The site on cysteine dioxygenase type I posed a mixed chemical problem. Its strands and loops set aromatic and aliphatic side chains among arginines, histidines and acidic residues, so a binder had to cover nonpolar surface while finding partners for any polar groups it shielded from water. The binder was a nanobody, numbered sequentially along its chain rather than by an antibody scheme.

Target sequence: MANHRQSLKALRHIALAHCRGEHPDLATLARELGSAVRCHPDGLDALAARVRTTHGPRIRPLRTGTAQLQLWLIAWPVNHTSVLHDHGARWGLEIPLHGALEIEAWRRQADGGEPLAHGRHWLGPGDALWFDADQSRLHRCRNLSGREAALSLHVFGEAPGAGLPYAPSPSTRQRMPPSRSAIAGPLPG

Starting nanobody: EVQLLESGGGLVQPGGSLRLSCAASGFTLSDYSMSWVRQAPGKGPEWVSGIYWKKGEIYYAASVKGRFTISRDNSKNTLYLQMNSLRAEDTAVYYCARRDGDTQEDTPGPRGQGTLVTVSS

The predicted pose of the binder on its target:
């Protein structure tokens, strides 16, 4: 029987087990989360079917019991593309649970010039992408379907900001204020 | 040197079939998760299918499920996409892409140059 609550509990417990110390082994965490996603497709598909995205992306924080680990469940409307944003220089891991995502990786230049493309990643269910902490990281995420919402889990090392919309700066020391509207509103339930 | 070479694209009528190939060199294909991604003219990329390393689990996008079959031949180090019941909306450049079992952002896996599939009456 598909049980989305049991599927989420499994993913949460894996993340908590790997993040007890200050520096988790992100490669191993990515592998274990990926295996769990691929072993629970019915529960995660059932979860995706319960989410409405007609008014934009949805974000739901999951309880972790520690400020050192943040888990976010994000639902993406069909064809939705985020703004270019950062994660406050946190390490992170992003993994589709249902559907697929494209994650563009960009790097902010120290001189304030245009960001440089750093990679493009096409992620199906269970394909974890991870990154170390770095102030230069910018991402743009897109749902790779014109037919279905996508669902993804996002794991960050500290309390992440909502992400900042990218804007060119006259100084490399300046950043735009955080904007939660750039990513999503709350998920139902 | 790691290389991925897609082939098998071409012009086909609706309802027809094509088989795409992706010849891998410089690495053992079965040690990595592999995927097909397509990009239609004027549209963003669309993930199509993946085959995951070690146990070979397979996933399909809803738009192709039941019509497309991903497979690999490890003796030839080659990934395949069998496309049946082709539709006009399947027209795209098709890319194969390698993923490590865990993907670090700073070292993205390689992808091929793509092969064009045109479905037209």
């Amino acid at each position: 029987m598909a049980n989305h609550r049991q599927s989420l509990k499994a993913l949460r417990h894996i993340a908590l087990a790997h993040c007890r110390g200050e520096h988790p082994d992100l490669a191993t965490l990515a592998r274990e989360l990926g295996s769990a996603v691929r072993c629970h497709p019915d529960g995660l598909d059932a979860l995706a079917a319960r989410v409405r995205t007609t008014h934009g992306p949805r974000i739901r924080p999951l309880r972790t019991g520690t400020a050192q680990l943040q888990l976010w469940l994000i639902a993406w409307p069909v064809n939705h593309t985020s703004v270019l944003h950062d994660h406050g220089a946190r390490w992170g891991l992003e993994i589709p649970l249902h559907g697929a995502l494209e994650i563009e990786a960009w790097r902010r230049q120290a001189d304030g010039g245009e960001p440089l493309a750093h990679g493009r990643h096409w992620l199906g269910p269970g394909d974890a992408l991870w990154f170390d902490a770095d102030q230069s990281r910018l991402h743009r995420c897109r749902n790779l379907s014109g037919r279905e919402a996508a669902l993804s889990l996002h794991v960050f090392g500290e309390a992440p900001g909502a992400g900042l919309p990218y804007a060119p700066s006259p100084s490399t020391r300046q950043r735009m204020p955080p904007s939660r509207s750039a990513i999503a509103g709350p998920l139902p339930g | 040197e790691v290389q991925l070479l897609e082939s098998g694209g071409g012009l086909v009528q609706p309802g027809g079939s094509l088989r795409l190939s992706c010849a891998a060199s410089g690495f053992t294909l079965s040690d990595y998760s592999m995927s097909w991604v397509r990009q239609a003219p004027g549209k963003g990329p669309e993930w199509v299918s993946g085959i995951y390393w070690k146990k070979g689990e397979i996933y399909y996008a809803a738009s192709v499920k039941g019509r497309f079959t991903i497979s690999r031949d490890n003796s030839k180090n080659t990934l395949y996409l069998q496309m049946n019941s082709l539709r006009a909306e399947d027209t795209a450049v098709y890319y194969c892409a390698r993923r490590d079992g865990d993907t670090q952002e700073d070292t993205p896996g390689p992808r091929g140059q793509g092969t064009l599939v045109t479905v037209s009456s």

All structures were predicted, and every binding outcome was computed from their interfaces rather than measured.

## Candidate 1: T103K

T103K, in CDR3, ranked far lower than the starting design. The binder's Thr103 had formed backbone-to-backbone hydrogen bonds with target Ala128 and Trp130 and rested against Leu129. With lysine, no reliable complex was modelled, suggesting that a long, positive side chain suited this stretch poorly.

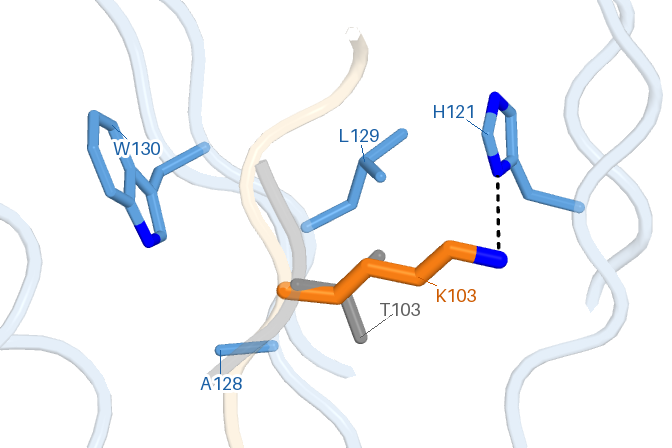
T103K near target Ala128, Leu129 and Trp130, with the old side chain gray, the new one orange and target residues blue. These views use one predicted model apiece and draw its polar contacts as dashes; the discussion ignores those that don't recur across predictions.

## Candidate 2: Y52W and T103P

Y52W with T103P was predicted to be severely damaging. Tyr52, in CDR2, had only grazed target Pro125, while Thr103 had paired with the target backbone. The variant could not be placed with confidence, and the two effects could not be separated.

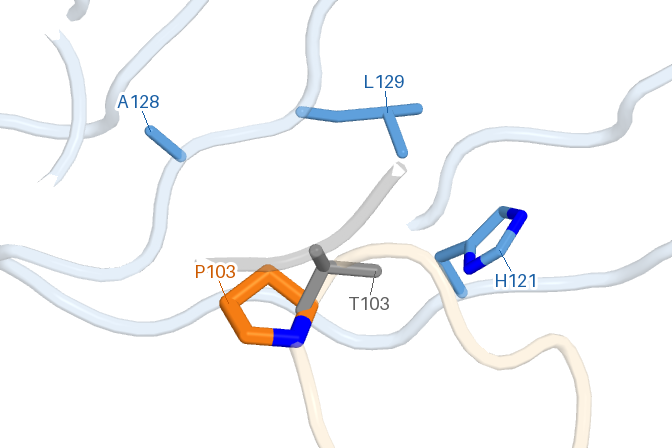
T103P beside target His121, Ala128 and Leu129.

## Candidate 3: D106L

The predicted effect of D106L was strongly negative. Asp106, in CDR3, had formed salt bridges with target Arg107 and Arg137 and a hydrogen bond with His118. Leucine's hydrocarbon side chain can supply neither interaction, which probably explained why no dependable binding mode emerged.

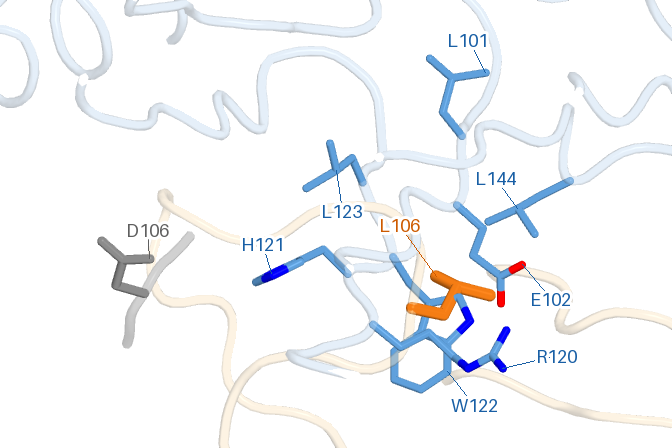
D106L laid onto the earlier design's pose, with target Arg120, His121 and Trp122.

## Candidate 4: T103P

T103P alone ranked lower than the start. Proline, which has no amide hydrogen to donate, lost the backbone pairing with target Ala128 and Trp130 and merely brushed the latter. Binder Glu105 also lost its packing against target Ala105 and Phe131, suggesting a disturbance along the loop. A new salt bridge from binder Lys54 to target Asp45 did not compensate.

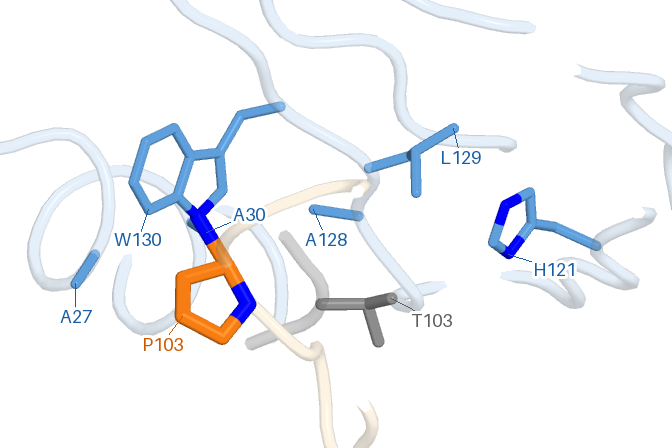
T103P with target Ala128, Leu129 and Trp130.

## Candidate 5: T103A

With T103A, the nanobody was predicted to bind more weakly. Alanine kept the backbone bonds to target Ala128 and Trp130 but no longer packed against Leu129. That lost contact was the likely cost in this background.

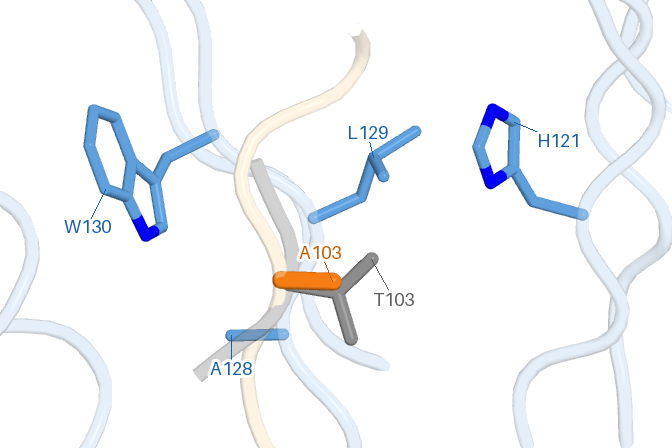
T103A near target Ala128, Leu129 and Trp130.

## Candidate 6: E57T and T103P

E57T with T103P was computed to be highly unfavorable. Glu57, in CDR2, had made no persistent target contact, unlike the backbone-paired Thr103. No credible complex resulted, and the contacts did not explain why the pair fared worse than proline alone.

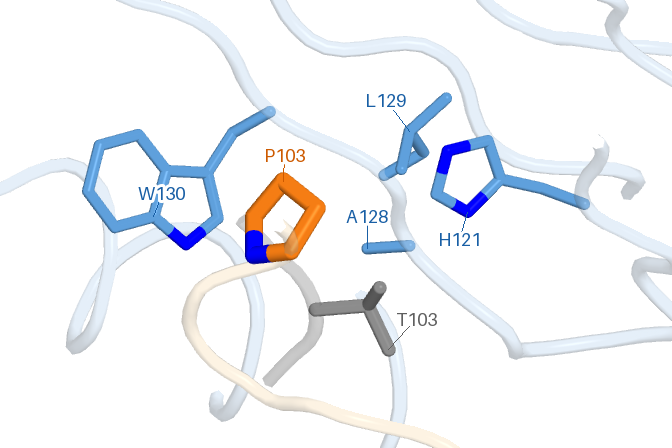
T103P laid onto the earlier design's pose, beside target Ala128, Leu129 and Trp130.

## Candidate 7: Q104M and P108Y

The CDR3 edits Q104M and P108Y had a negative predicted effect. Methionine lay against target Trp130 as glutamine had, and tyrosine reached target His121 where proline had made no lasting contact. The added packing brought no net benefit, and these contacts left the decline unexplained.

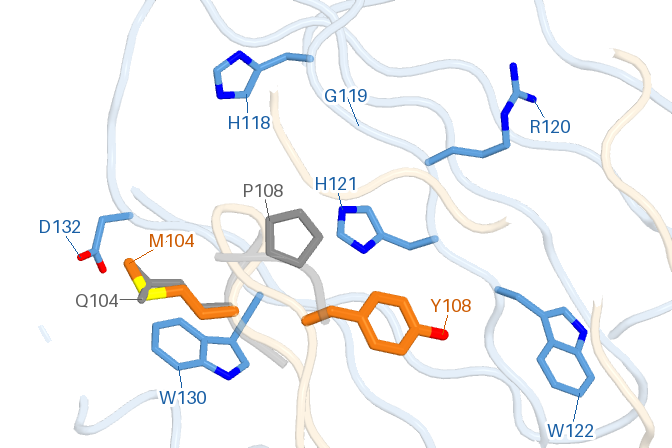
Q104M and P108Y with target His121, Trp130 and Asp132.

## Candidate 8: Y52R and T103P

Y52R with T103P ranked far below the start. Arginine replaced a tyrosine that had scarcely met target Pro125, proline again replaced the backbone-paired threonine, and the binder's placement became uncertain. Every candidate containing Pro103 had lost ground, though the contribution of its companion edits was never isolated.

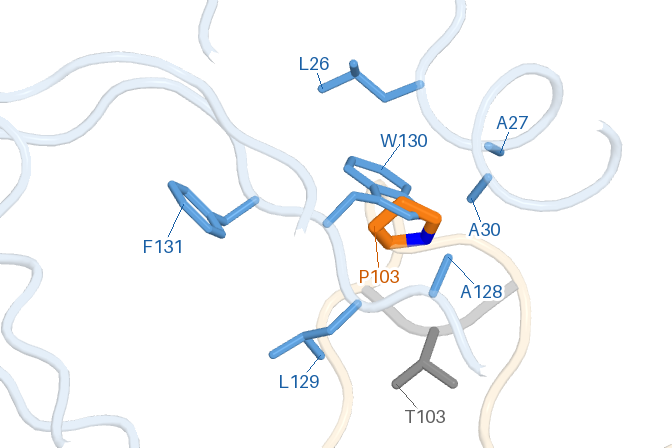
T103P laid onto the earlier design's pose, near target Ala30, Leu129 and Trp130.

## Candidate 9: E105A

E105A was predicted to be very damaging. Glu105, in CDR3, had nestled against target Ala105, Leu129, Phe131 and His139, with a salt bridge to Arg137, a hydrogen bond to His139 and backbone pairing with Trp130. Alanine gave no reliable complex, plausibly because it removed both the charge and most of the packing surface.

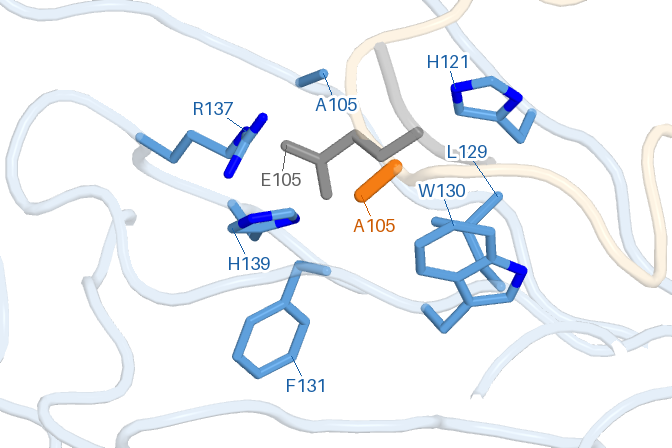
E105A among target Leu129, Phe131, Arg137 and His139.

## Candidate 10: E105R

The E105R variant was predicted to bind far more weakly. Arginine retained a long side chain but reversed the charge that had complemented target Arg137, and no convincing pose was found. Together with the alanine result, this suggested that length alone could not replace the carboxylate.

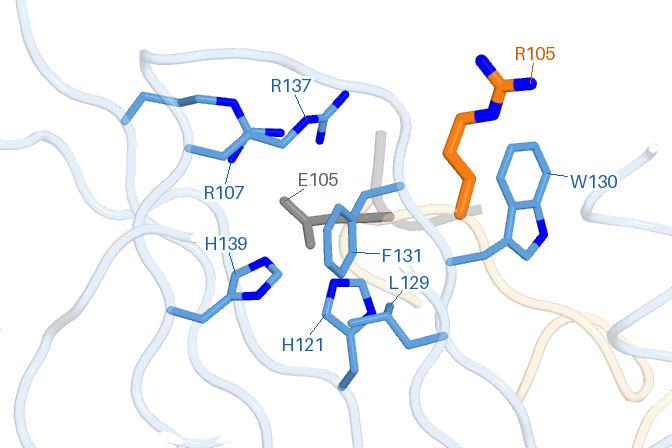
E105R near target Arg107, Arg137 and His139.

## Candidate 11: G109D

G109D was computed to be highly favorable and was carried forward in the best design so far. Gly109, in CDR3, had made no stable target contact, whereas aspartate packed against target His121 and hydrogen-bonded to it. Binder Asp102 and Glu105 gained backbone hydrogen bonds to target Trp130 and His121, respectively. Binder Arg99 gained packing against target Leu123 but lost its salt bridge to Asp127. Replacing a flexible glycine may have helped settle the whole loop.

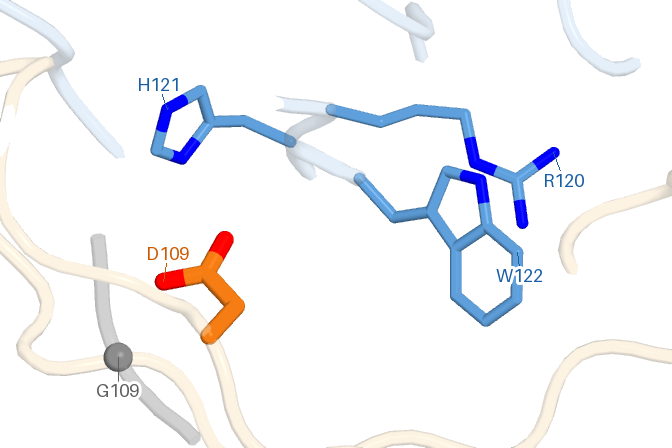
G109D beside target Arg120, His121 and Trp122.

## Candidate 12: Y52E and D109H

Y52E with D109H was predicted to be tolerated, ranking about level with the G109D design, which was retained. Binder Tyr52 had leaned on target Arg38, and Asp109 had engaged target His121; neither replacement held a steady contact. Binder Arg99 and Asp102 also lost interactions. The contacts did not explain the unchanged standing, which cautioned against crediting the previous gain solely to the aspartate's bond with His121.

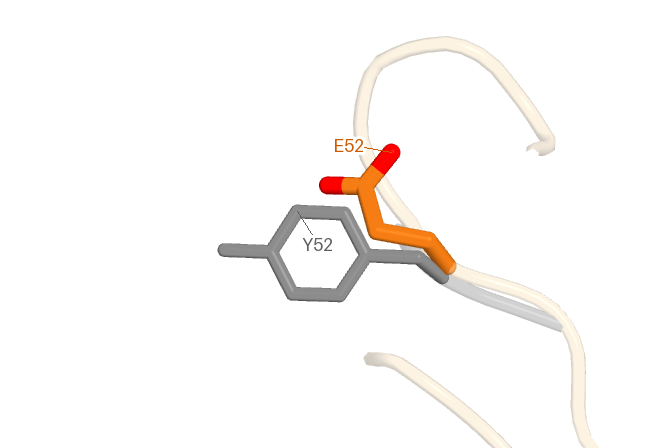
Y52E with the old binder laid onto the new pose and no target residue close enough to be drawn.

## Candidate 13: T103M and E105Y

T103M with E105Y ranked far lower than the best design so far. Methionine met target His121 and kept a backbone bond to Trp130, but lost the one to Ala128. Tyrosine preserved glutamate's packing and bonded to the backbone of target Leu138, yet gave up the Arg137 salt bridge and His139 hydrogen bond. Binder Asp106 also lost its bond to target His118. The missing carboxylate was a plausible cause, although methionine may have contributed.

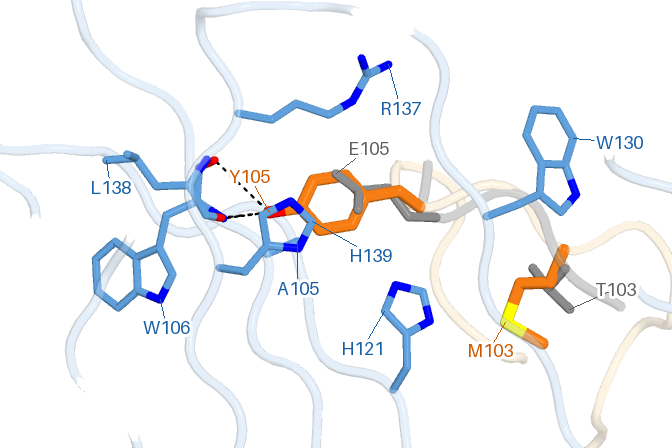
E105Y and T103M with target His121, Trp130, Arg137 and His139.

## Candidate 14: T103A and Q104R

T103A with Q104R was predicted to be advantageous, and both edits joined G109D in the best design so far. Arg104 kept glutamine's packing against target Trp130 and added a salt bridge to Asp132, despite approaching the like-charged Arg137. Ala103 lost threonine's backbone bonds and only skimmed target Ala128, Leu129 and Trp130, so those bonds were dispensable here. Since T103A alone had ranked lower, arginine seemed the likelier source of the gain, but it was never tested alone and the background had changed.

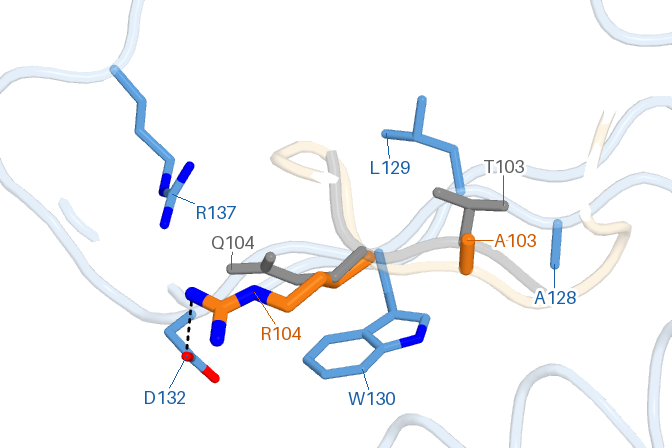
Q104R and T103A near target Trp130, Asp132 and Arg137.

## Candidate 15: G101E and D102Y

The predicted effect of G101E with D102Y, both in CDR3, was negative. Glu101 retained glycine's backbone bond to target Ala128 but pressed against Asp127, bringing two acids together. Tyr102 kept aspartate's packing against target Ala30 and Arg31 while losing the Arg31 salt bridge. Either electrostatic change could have mattered, as could contacts lost by binder Pro45, Tyr52 and Arg99.

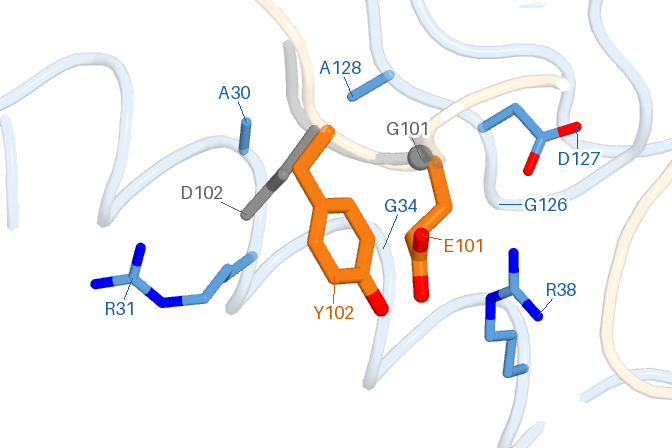
D102Y and G101E with target Ala30, Arg31, Asp127 and Ala128.

## Candidate 16: G101F and D102L

G101F with D102L was computed to be strongly unfavorable. Phe101 lay against target Asp127 without the backbone bond to Ala128, and Leu102 touched target Arg31 without a salt bridge. The binder shifted, with framework Pro45 moving from target Trp122 and Leu144 to Arg120. The bulkier, nonpolar pair appeared to disturb the fit well beyond CDR3.

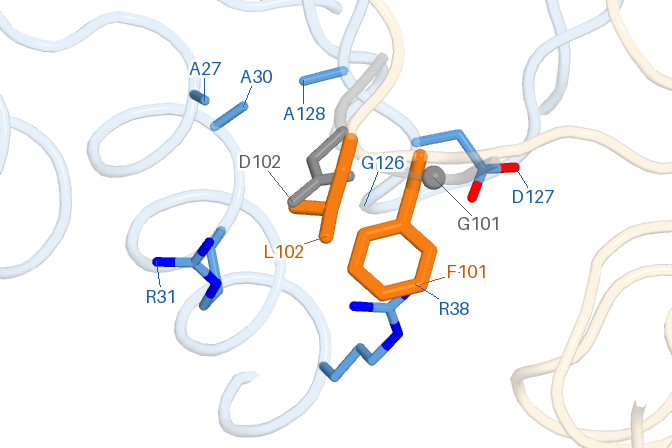
D102L and G101F with target Arg31, Asp127 and Ala128.

## The resulting design

Candidate 14, carrying T103A, Q104R and G109D, was the best overall. It ranked far higher than the start, and its interface was predicted with confidence.

Final nanobody: EVQLLESGGGLVQPGGSLRLSCAASGFTLSDYSMSWVRQAPGKGPEWVSGIYWKKGEIYYAASVKGRFTISRDNSKNTLYLQMNSLRAEDTAVYYCARRDGDAREDTPDPRGQGTLVTVSS

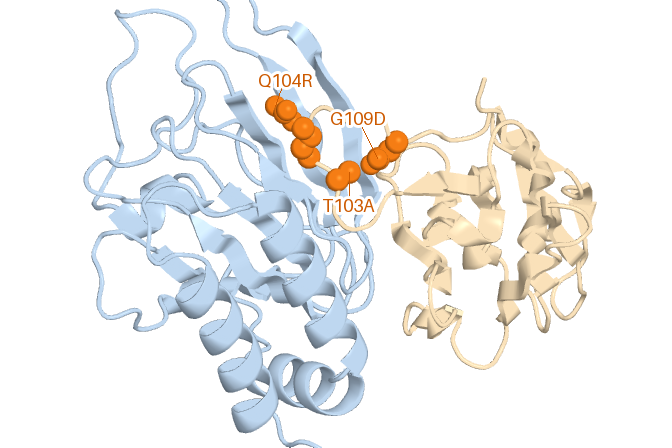
The whole final complex, with the target pale blue, the binder pale orange and side chains that differ from the start as orange spheres.

## What the predictions favored

The predictions favored a CDR3 that paired its backbone with target Ala128 and Trp130, through binder Gly101 and Glu105, while presenting acids to the target's arginines. The clearest preferences were for binder Glu105 facing target Arg137 and His139, and binder Asp106 facing target Arg107 and Arg137. Aspartate was much better than glycine at binder position 109, although histidine was tolerated alongside Y52E. Paired edits gave more tentative support to binder Asp102 opposite target Arg31 and binder Arg104 opposite target Asp132.

Outside this loop, framework Val37, Pro45, Trp47 and Tyr95 covered the nonpolar surface around target Trp122 and Leu144, though no edit tested them. The predictions argued against removing the acids at binder positions 105 and 106, enlarging 101 and 102 together, or putting proline or a long side chain at 103, where the favored designs carried a small threonine or alanine.